The target was an IrrE N-terminal-like domain-containing protein from Pseudomonadota.

Target sequence: MTVKRIEMALHVQQLCAENGIMVTYQSLNDRVPRYYAQPASKLICIRPTKNTGYYVSALHELGHILGNRQSPTFSTLTRELHAWIWAKKNALVWTDTAERIMRSAMDSYGWQQRQKDIWERVTS

Starting minibinder: NDDDDLSAASRARIRAAKKWVDEALKALGIDYKAKYSLVRLSNGRIVLVIRLRDDDGDPVTFRMIL

Predicted complex (target, then binder):
Amino acid sequence: MTVKRIEMALHVQQLCAENGIMVTYQSLNDRVPRYYAQPASKLICIRPTKNTGYYVSALHELGHILGNRQSPTFSTLTRELHAWIWAKKNALVWTDTAERIMRSAMDSYGWQQRQKDIWERVTS
Amino acid sequence: NDDDDLSAASRARIRAAKKWVDEALKALGIDYKAKYSLVRLSNGRIVLVIRLRDDDGDPVTFRMIL
């Protein structure tokens, strides 16, 4: 199943507009990607949504605002897991590329089998 | 109660949404401009209707509830 890049780009804009979230775009000429979210300010910084990778990264930042934030004491690992859960549940399509990007990010945070089990159980 | 069709706040939201769509299209390298129109729903909400063409040249209509 194919979702076109225009549909992905407009989906990100639709989510932002419907939820009052401001968007700042990082230039593609910048050497270091700067994806972030500021939930208190309802602001995300993302790259233009040119492909699946940039799309799921944008959804991940939206997940920090719109996803589960039940405890202010969540570890970084737990916050990242919840943001990715939200991203998968709200993506127009979740491809192998999206899964690989998510797993690479969670590997860098040192997720363990218990987080992997949570992921499989809540996103299945 | 206010303007016949639109409040100042609604006009600002519509301008912001058009700007965001234009920026997203420009970032994708799309040279032509989308065509915009508005639809007011029975519940009073505004829908921004966006008409453009996909990469294959086929017409696409996208709707954004404001």

All structures and binding effects here were computed, not measured.

The first mutant combined L28Y in the binder's helix 1 with F62I in strand 3. Neither old residue had known contacts, because the starting design could not be placed reliably on the target. In the computational screen, the pair was predicted to weaken binding. The placement remained uncertain, leaving no structural explanation, and the starting design stayed as the baseline.

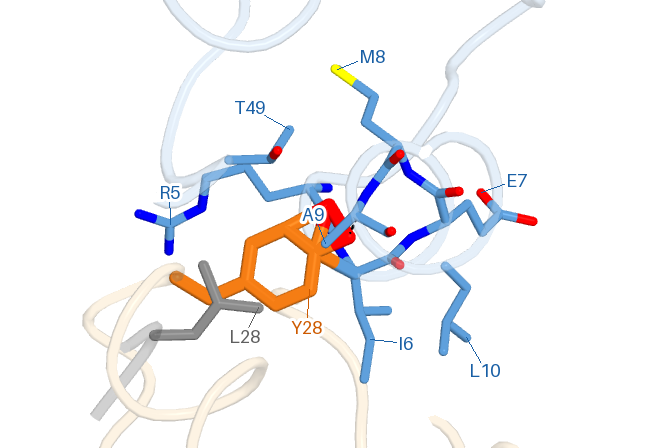
L28Y near target R5, I6, A9 and T49, with the old side chain gray, the new one orange and target residues blue. Here and below, any dashes link polar atoms that lie close in one sampled model; the description keeps to bonds found in a majority of the models.

L28W changed the same unplaced leucine on its own. Compared with the baseline, this mutant was predicted to bind more weakly. Again no dependable complex emerged, so I could not tell whether the indole's bulk was responsible.

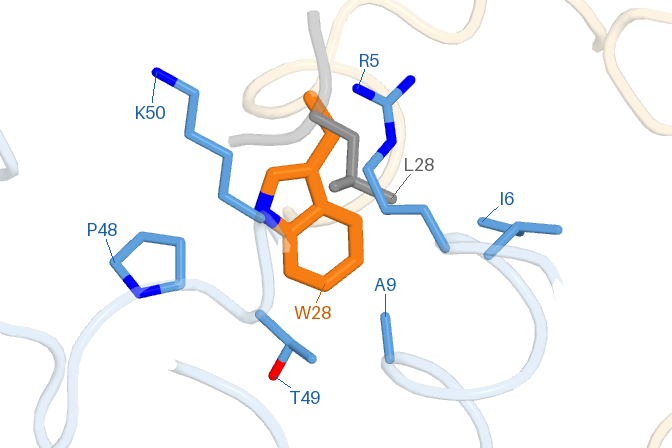
L28W near target R5, I6 and P48 to K50.

D54S replaced an aspartate in binder strand 2, also without an assignable partner. Predicted binding went down. The substitution removed a negative charge, but with neither version convincingly docked, contacts could not account for the result.

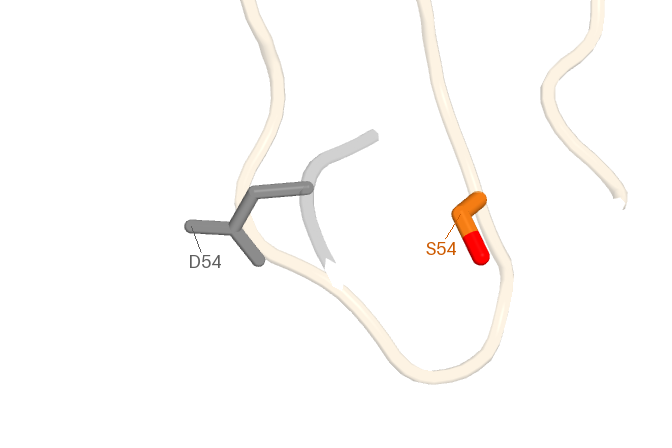
D54S, with the old binder laid onto the new pose and no target residue close enough to draw.

Next came D55E in a binder loop and I65T in strand 3, where the old contacts were likewise unknown. With this pair, modelled binding got better, and the mutant became the baseline. The binder now had a credible position: E55 rested against target K4 and hydrogen-bonded to the backbone of target R5, while T65 made a backbone hydrogen bond with target E18. Glutamate's extra reach may have suited that basic stretch, though neither substitution was tested alone.

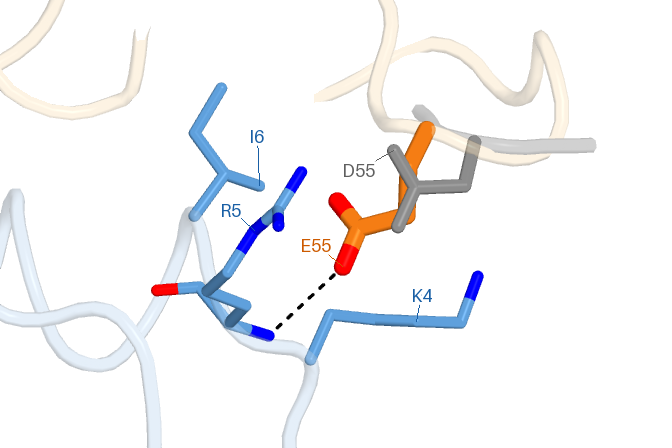
D55E beside target K4, R5 and I6.

L52F, E55S and F62S were then tried together. Binder L52, in strand 2, had leaned on target I6, E55 had engaged K4 and R5, and F62 had covered target L10, H11 and Q14. The combination was predicted to weaken binding sharply. The complex lost its defined arrangement, perhaps because three contact points changed at once, and no single substitution could be blamed.

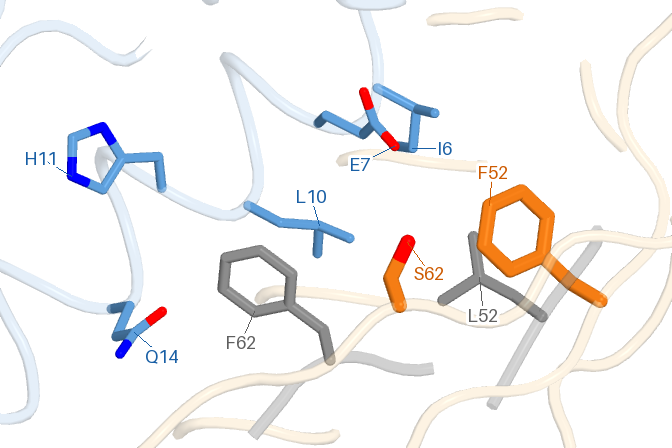
F62S and L52F near target I6, L10, H11 and Q14.

Another mutant paired R13S in helix 1 with R53F in strand 2. Binder R13 had only grazed target A17, and R53 had no consistent partner. Against the baseline, the mutant came out as a weaker predicted binder. Its position on the target became uncertain, which the sparse contacts of those arginines did not explain.

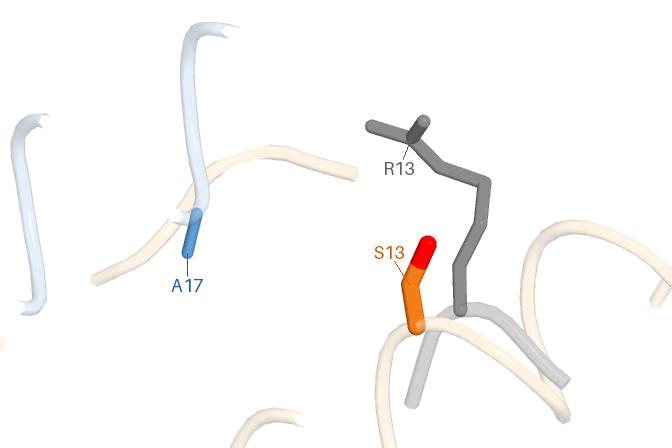
R13S near target A17, with the mutant laid onto the earlier design's pose.

N1S altered the binder's N-terminal residue, which had no lasting contact with the target. Predicted binding stayed about the same. Serine found no partner either, as might be expected of a free terminus. Binder D54 gained some packing against target K4, but the baseline was retained.

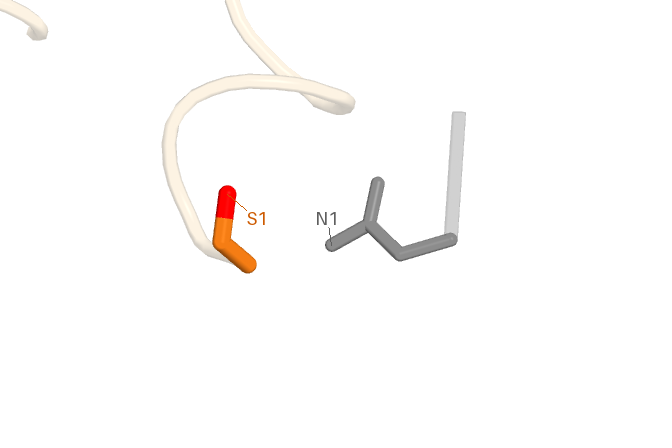
N1S, with the old binder laid onto the new pose and no target residue within drawing range.

L28F replaced the binder leucine that now lay against target K50. Here, modelled binding got worse, and the docking was no longer dependable. Every aromatic tried at this position had appeared in a poorer mutant, suggesting that leucine fitted this spot better than a broad, rigid ring.

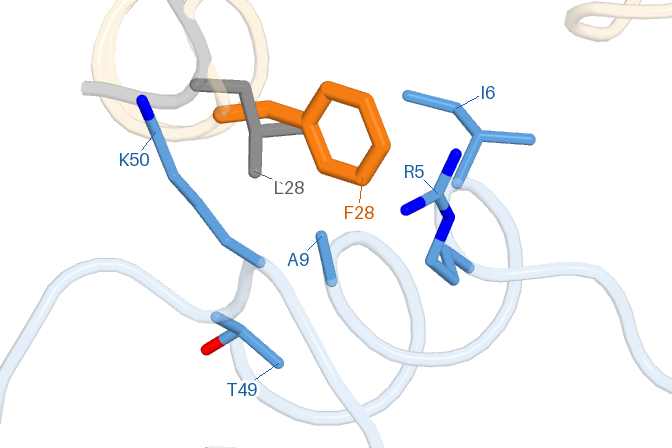
L28F near target R5, I6, T49 and K50.

D54H changed the binder aspartate that formed a salt bridge with target K4. The screen predicted a large loss of binding. The mutant had no well-defined placement. Histidine, like the serine tried earlier, lacks a negative charge, so I inferred that an acid was valuable beside this lysine.

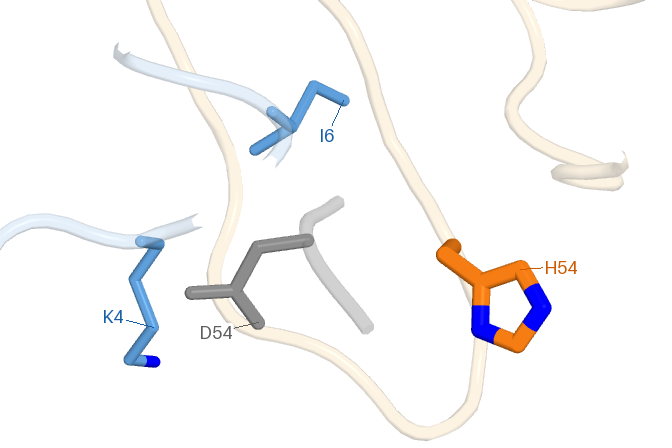
D54H near target K4 and I6, with the mutant laid onto the earlier design's pose.

F62L, R63E and L66I changed the binder's C-terminal stretch. F62 had sat against target L10, H11 and Q14, R63 had made a backbone hydrogen bond with Q14, and L66 had brushed target A17. Relative to the baseline, this mutant was expected to bind less tightly. It could not be positioned with confidence, and the charge reversal could not be separated from the two changes in hydrophobic shape.

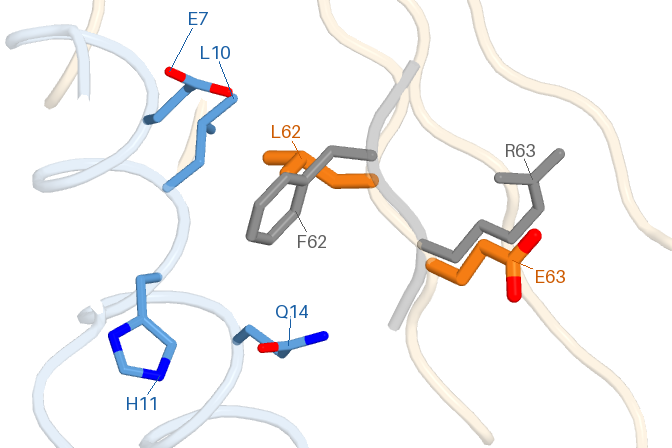
F62L and R63E near target L10, H11 and Q14, with the mutant laid onto the earlier design's pose.

W20Q replaced a tryptophan in binder helix 1 that had spread over target A17, I21 and M22. Predicted binding rose greatly, and this became the baseline. Q20 hydrogen-bonded to the backbone of target V23. An exposed strand offers backbone groups that a flexible amide can readily pair with, and removing the large ring may also have let the helix settle more comfortably.

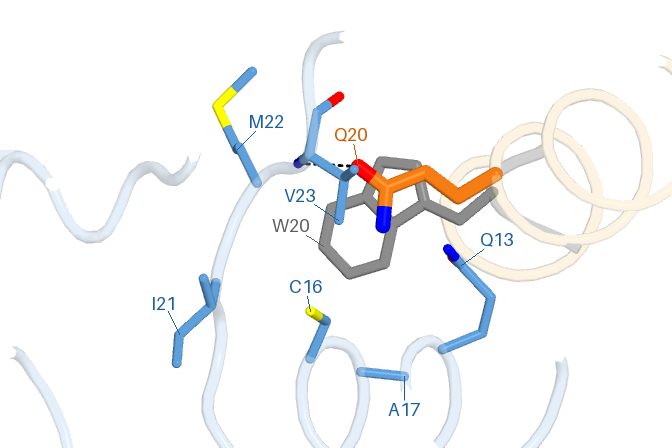
W20Q beside target A17, I21, M22 and V23.

K35V in strand 1, S42P in a loop and L52V went in together. Of the old binder residues, only L52 had a persistent contact, with target I6. Modelled binding got much worse. The binder shifted, none of the new residues held a contact, and both the hydrogen bond from Q20 to target V23 and the packing of L28 against target R5 disappeared. Proline's backbone constraint might have disturbed the fold, but this mutant did not isolate it.

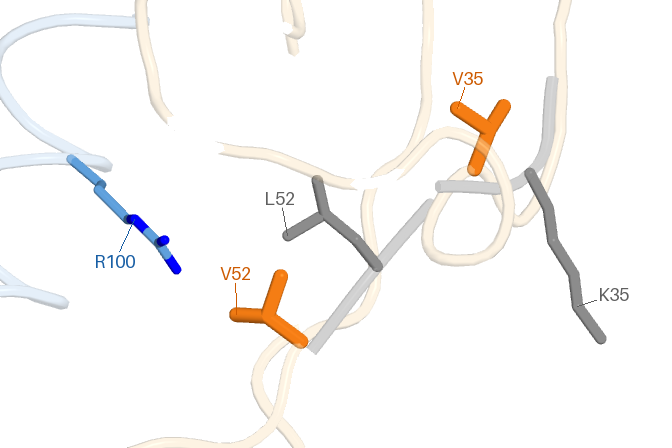
L52V and K35V with target R100, the old binder laid onto the new pose.

F62S was then tested alone, removing the ring that lay across target L10, H11 and Q14. It was predicted to strengthen binding and was carried forward. S62 touched only L10, and binder R63 lost its backbone hydrogen bond with Q14. However, binder Q20 gained a hydrogen bond to the backbone of target I21, and binder A27 reached target Y25. Less bulk may have let helix 1 seat better, although the earlier F62I and F62L combinations showed no such benefit. F62S itself had also appeared in a much poorer mutant, with other substitutions and before W20Q, so context mattered.

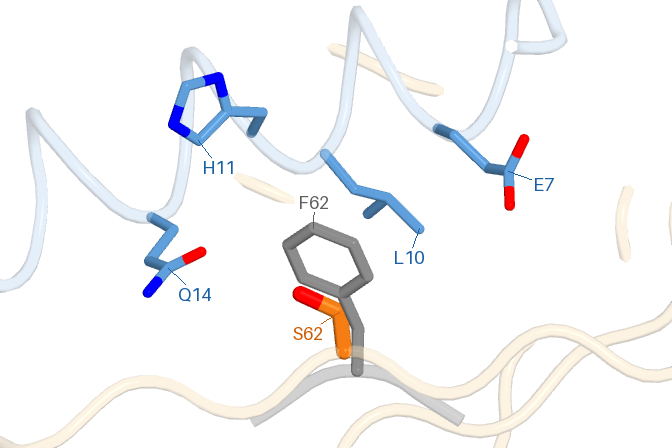
F62S near target E7, L10, H11 and Q14.

A16L in helix 1 was combined with L52V and with P59V in strand 3. Binder A16 and P59 had no regular partners, while L52 contacted target I6. Versus the baseline, the mutant was predicted to bind more tightly, and all three substitutions were kept. L16 reached target M22, V52 still met I6, and V59 made no steady contact.

Elsewhere, binder V21 met target Q13, I30 met I6, and L28 made a backbone hydrogen bond with R5. Binder Q20 lost its hydrogen bond to target I21, Y32 left I6, and M64 left A17. Leucine against methionine was a plausible hydrophobic gain, and valine generally suits strands, but the credit belonged to the set. L52V was evidently tolerated in this company.

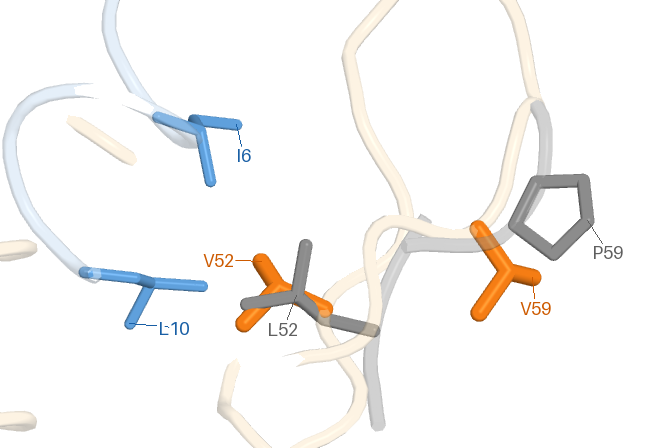
L52V and P59V near target I6 and L10.

D56K reversed the charge of a binder loop residue that only skimmed target K4. Computed binding was essentially unchanged, and the baseline stood. K56 had no stable target contact, suggesting that this position was too peripheral for its charge to matter much.

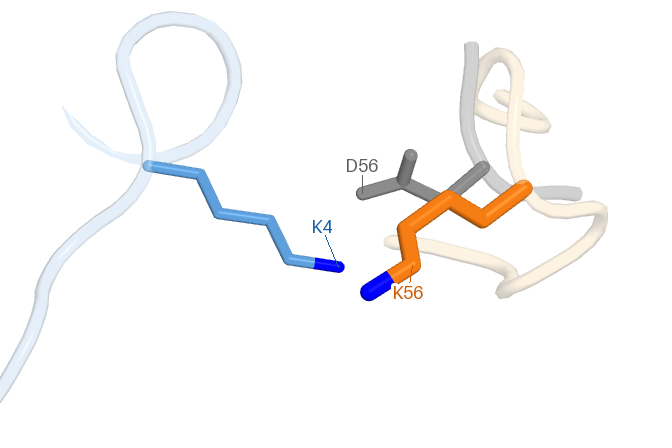
D56K near target K4.

L28Q replaced the binder leucine nestled against target P48, T49 and K50, whose backbone hydrogen-bonded with target R5. With this substitution, predicted binding got worse. Q28 hydrogen-bonded to the backbone of T49 and made a backbone hydrogen bond with K50. Binder A24, L25 and M64 picked up contacts with target Y25, I6 and A17, respectively, but V21 left Q13 and I30 left I6. The new polar contacts apparently did not repay the lost leucine packing. Taken with the aromatic mutants, this pointed to a need for both moderate size and nonpolar character.

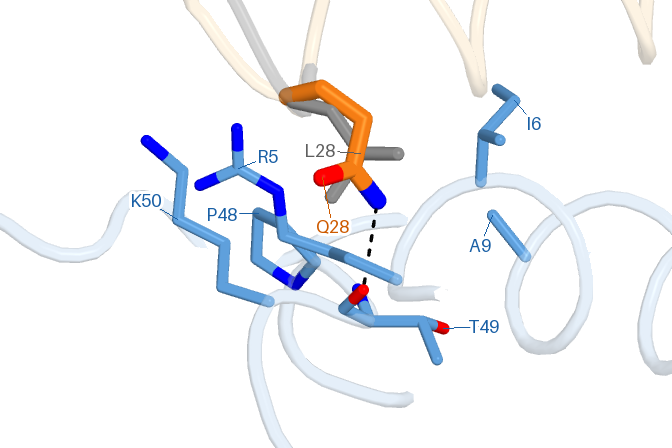
L28Q near target R5, P48, T49 and K50.

The best design overall carried A16L, W20Q, L52V, D55E, P59V, F62S and I65T. It had a confidently modelled interface and was predicted to bind far better than the start.

Final sequence: NDDDDLSAASRARIRLAKKQVDEALKALGIDYKAKYSLVRLSNGRIVLVIRVRDEDGDVVTSRMTL

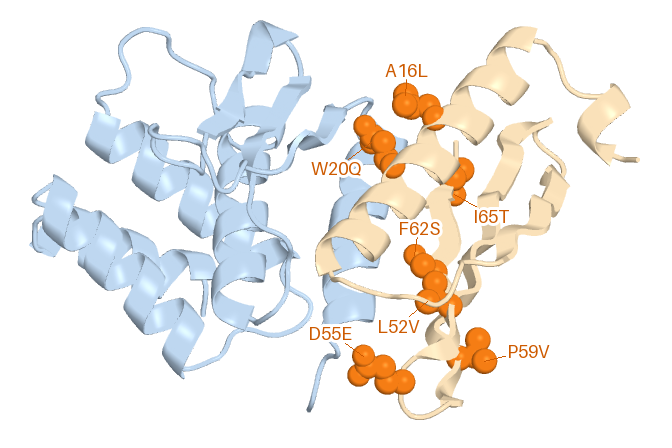
The whole final complex, with the target pale blue, the binder pale orange and side chains that differ from the start as orange spheres.

For this target, the predictions favored acidic binder residues facing K4 and R5. In the final model, D54 and D58 formed salt bridges with K4, and E55 formed one with R5, whereas the charge at 56 mattered little. Aliphatic side chains covered the neighboring target helix, with binder I30, V52 and V60 around I6, and V21, A24 and M64 against Q13. Binder L66 met target A17, and the backbone of T65 bonded with E18, although several of these positions were never varied individually.

The clearest predicted preferences were leucine at binder position 28 against the target's P48 to K50 loop, glutamine over tryptophan at 20, and serine over phenylalanine at 62, beside target L10. Binder Q20 ended up alongside L16 against target M22, with A27 against Y25 and P48. The models argued against removing the acid at 54, putting an aromatic or glutamine at 28, and assuming that a large ring at 20 or 62 was useful just because it touched more of the target.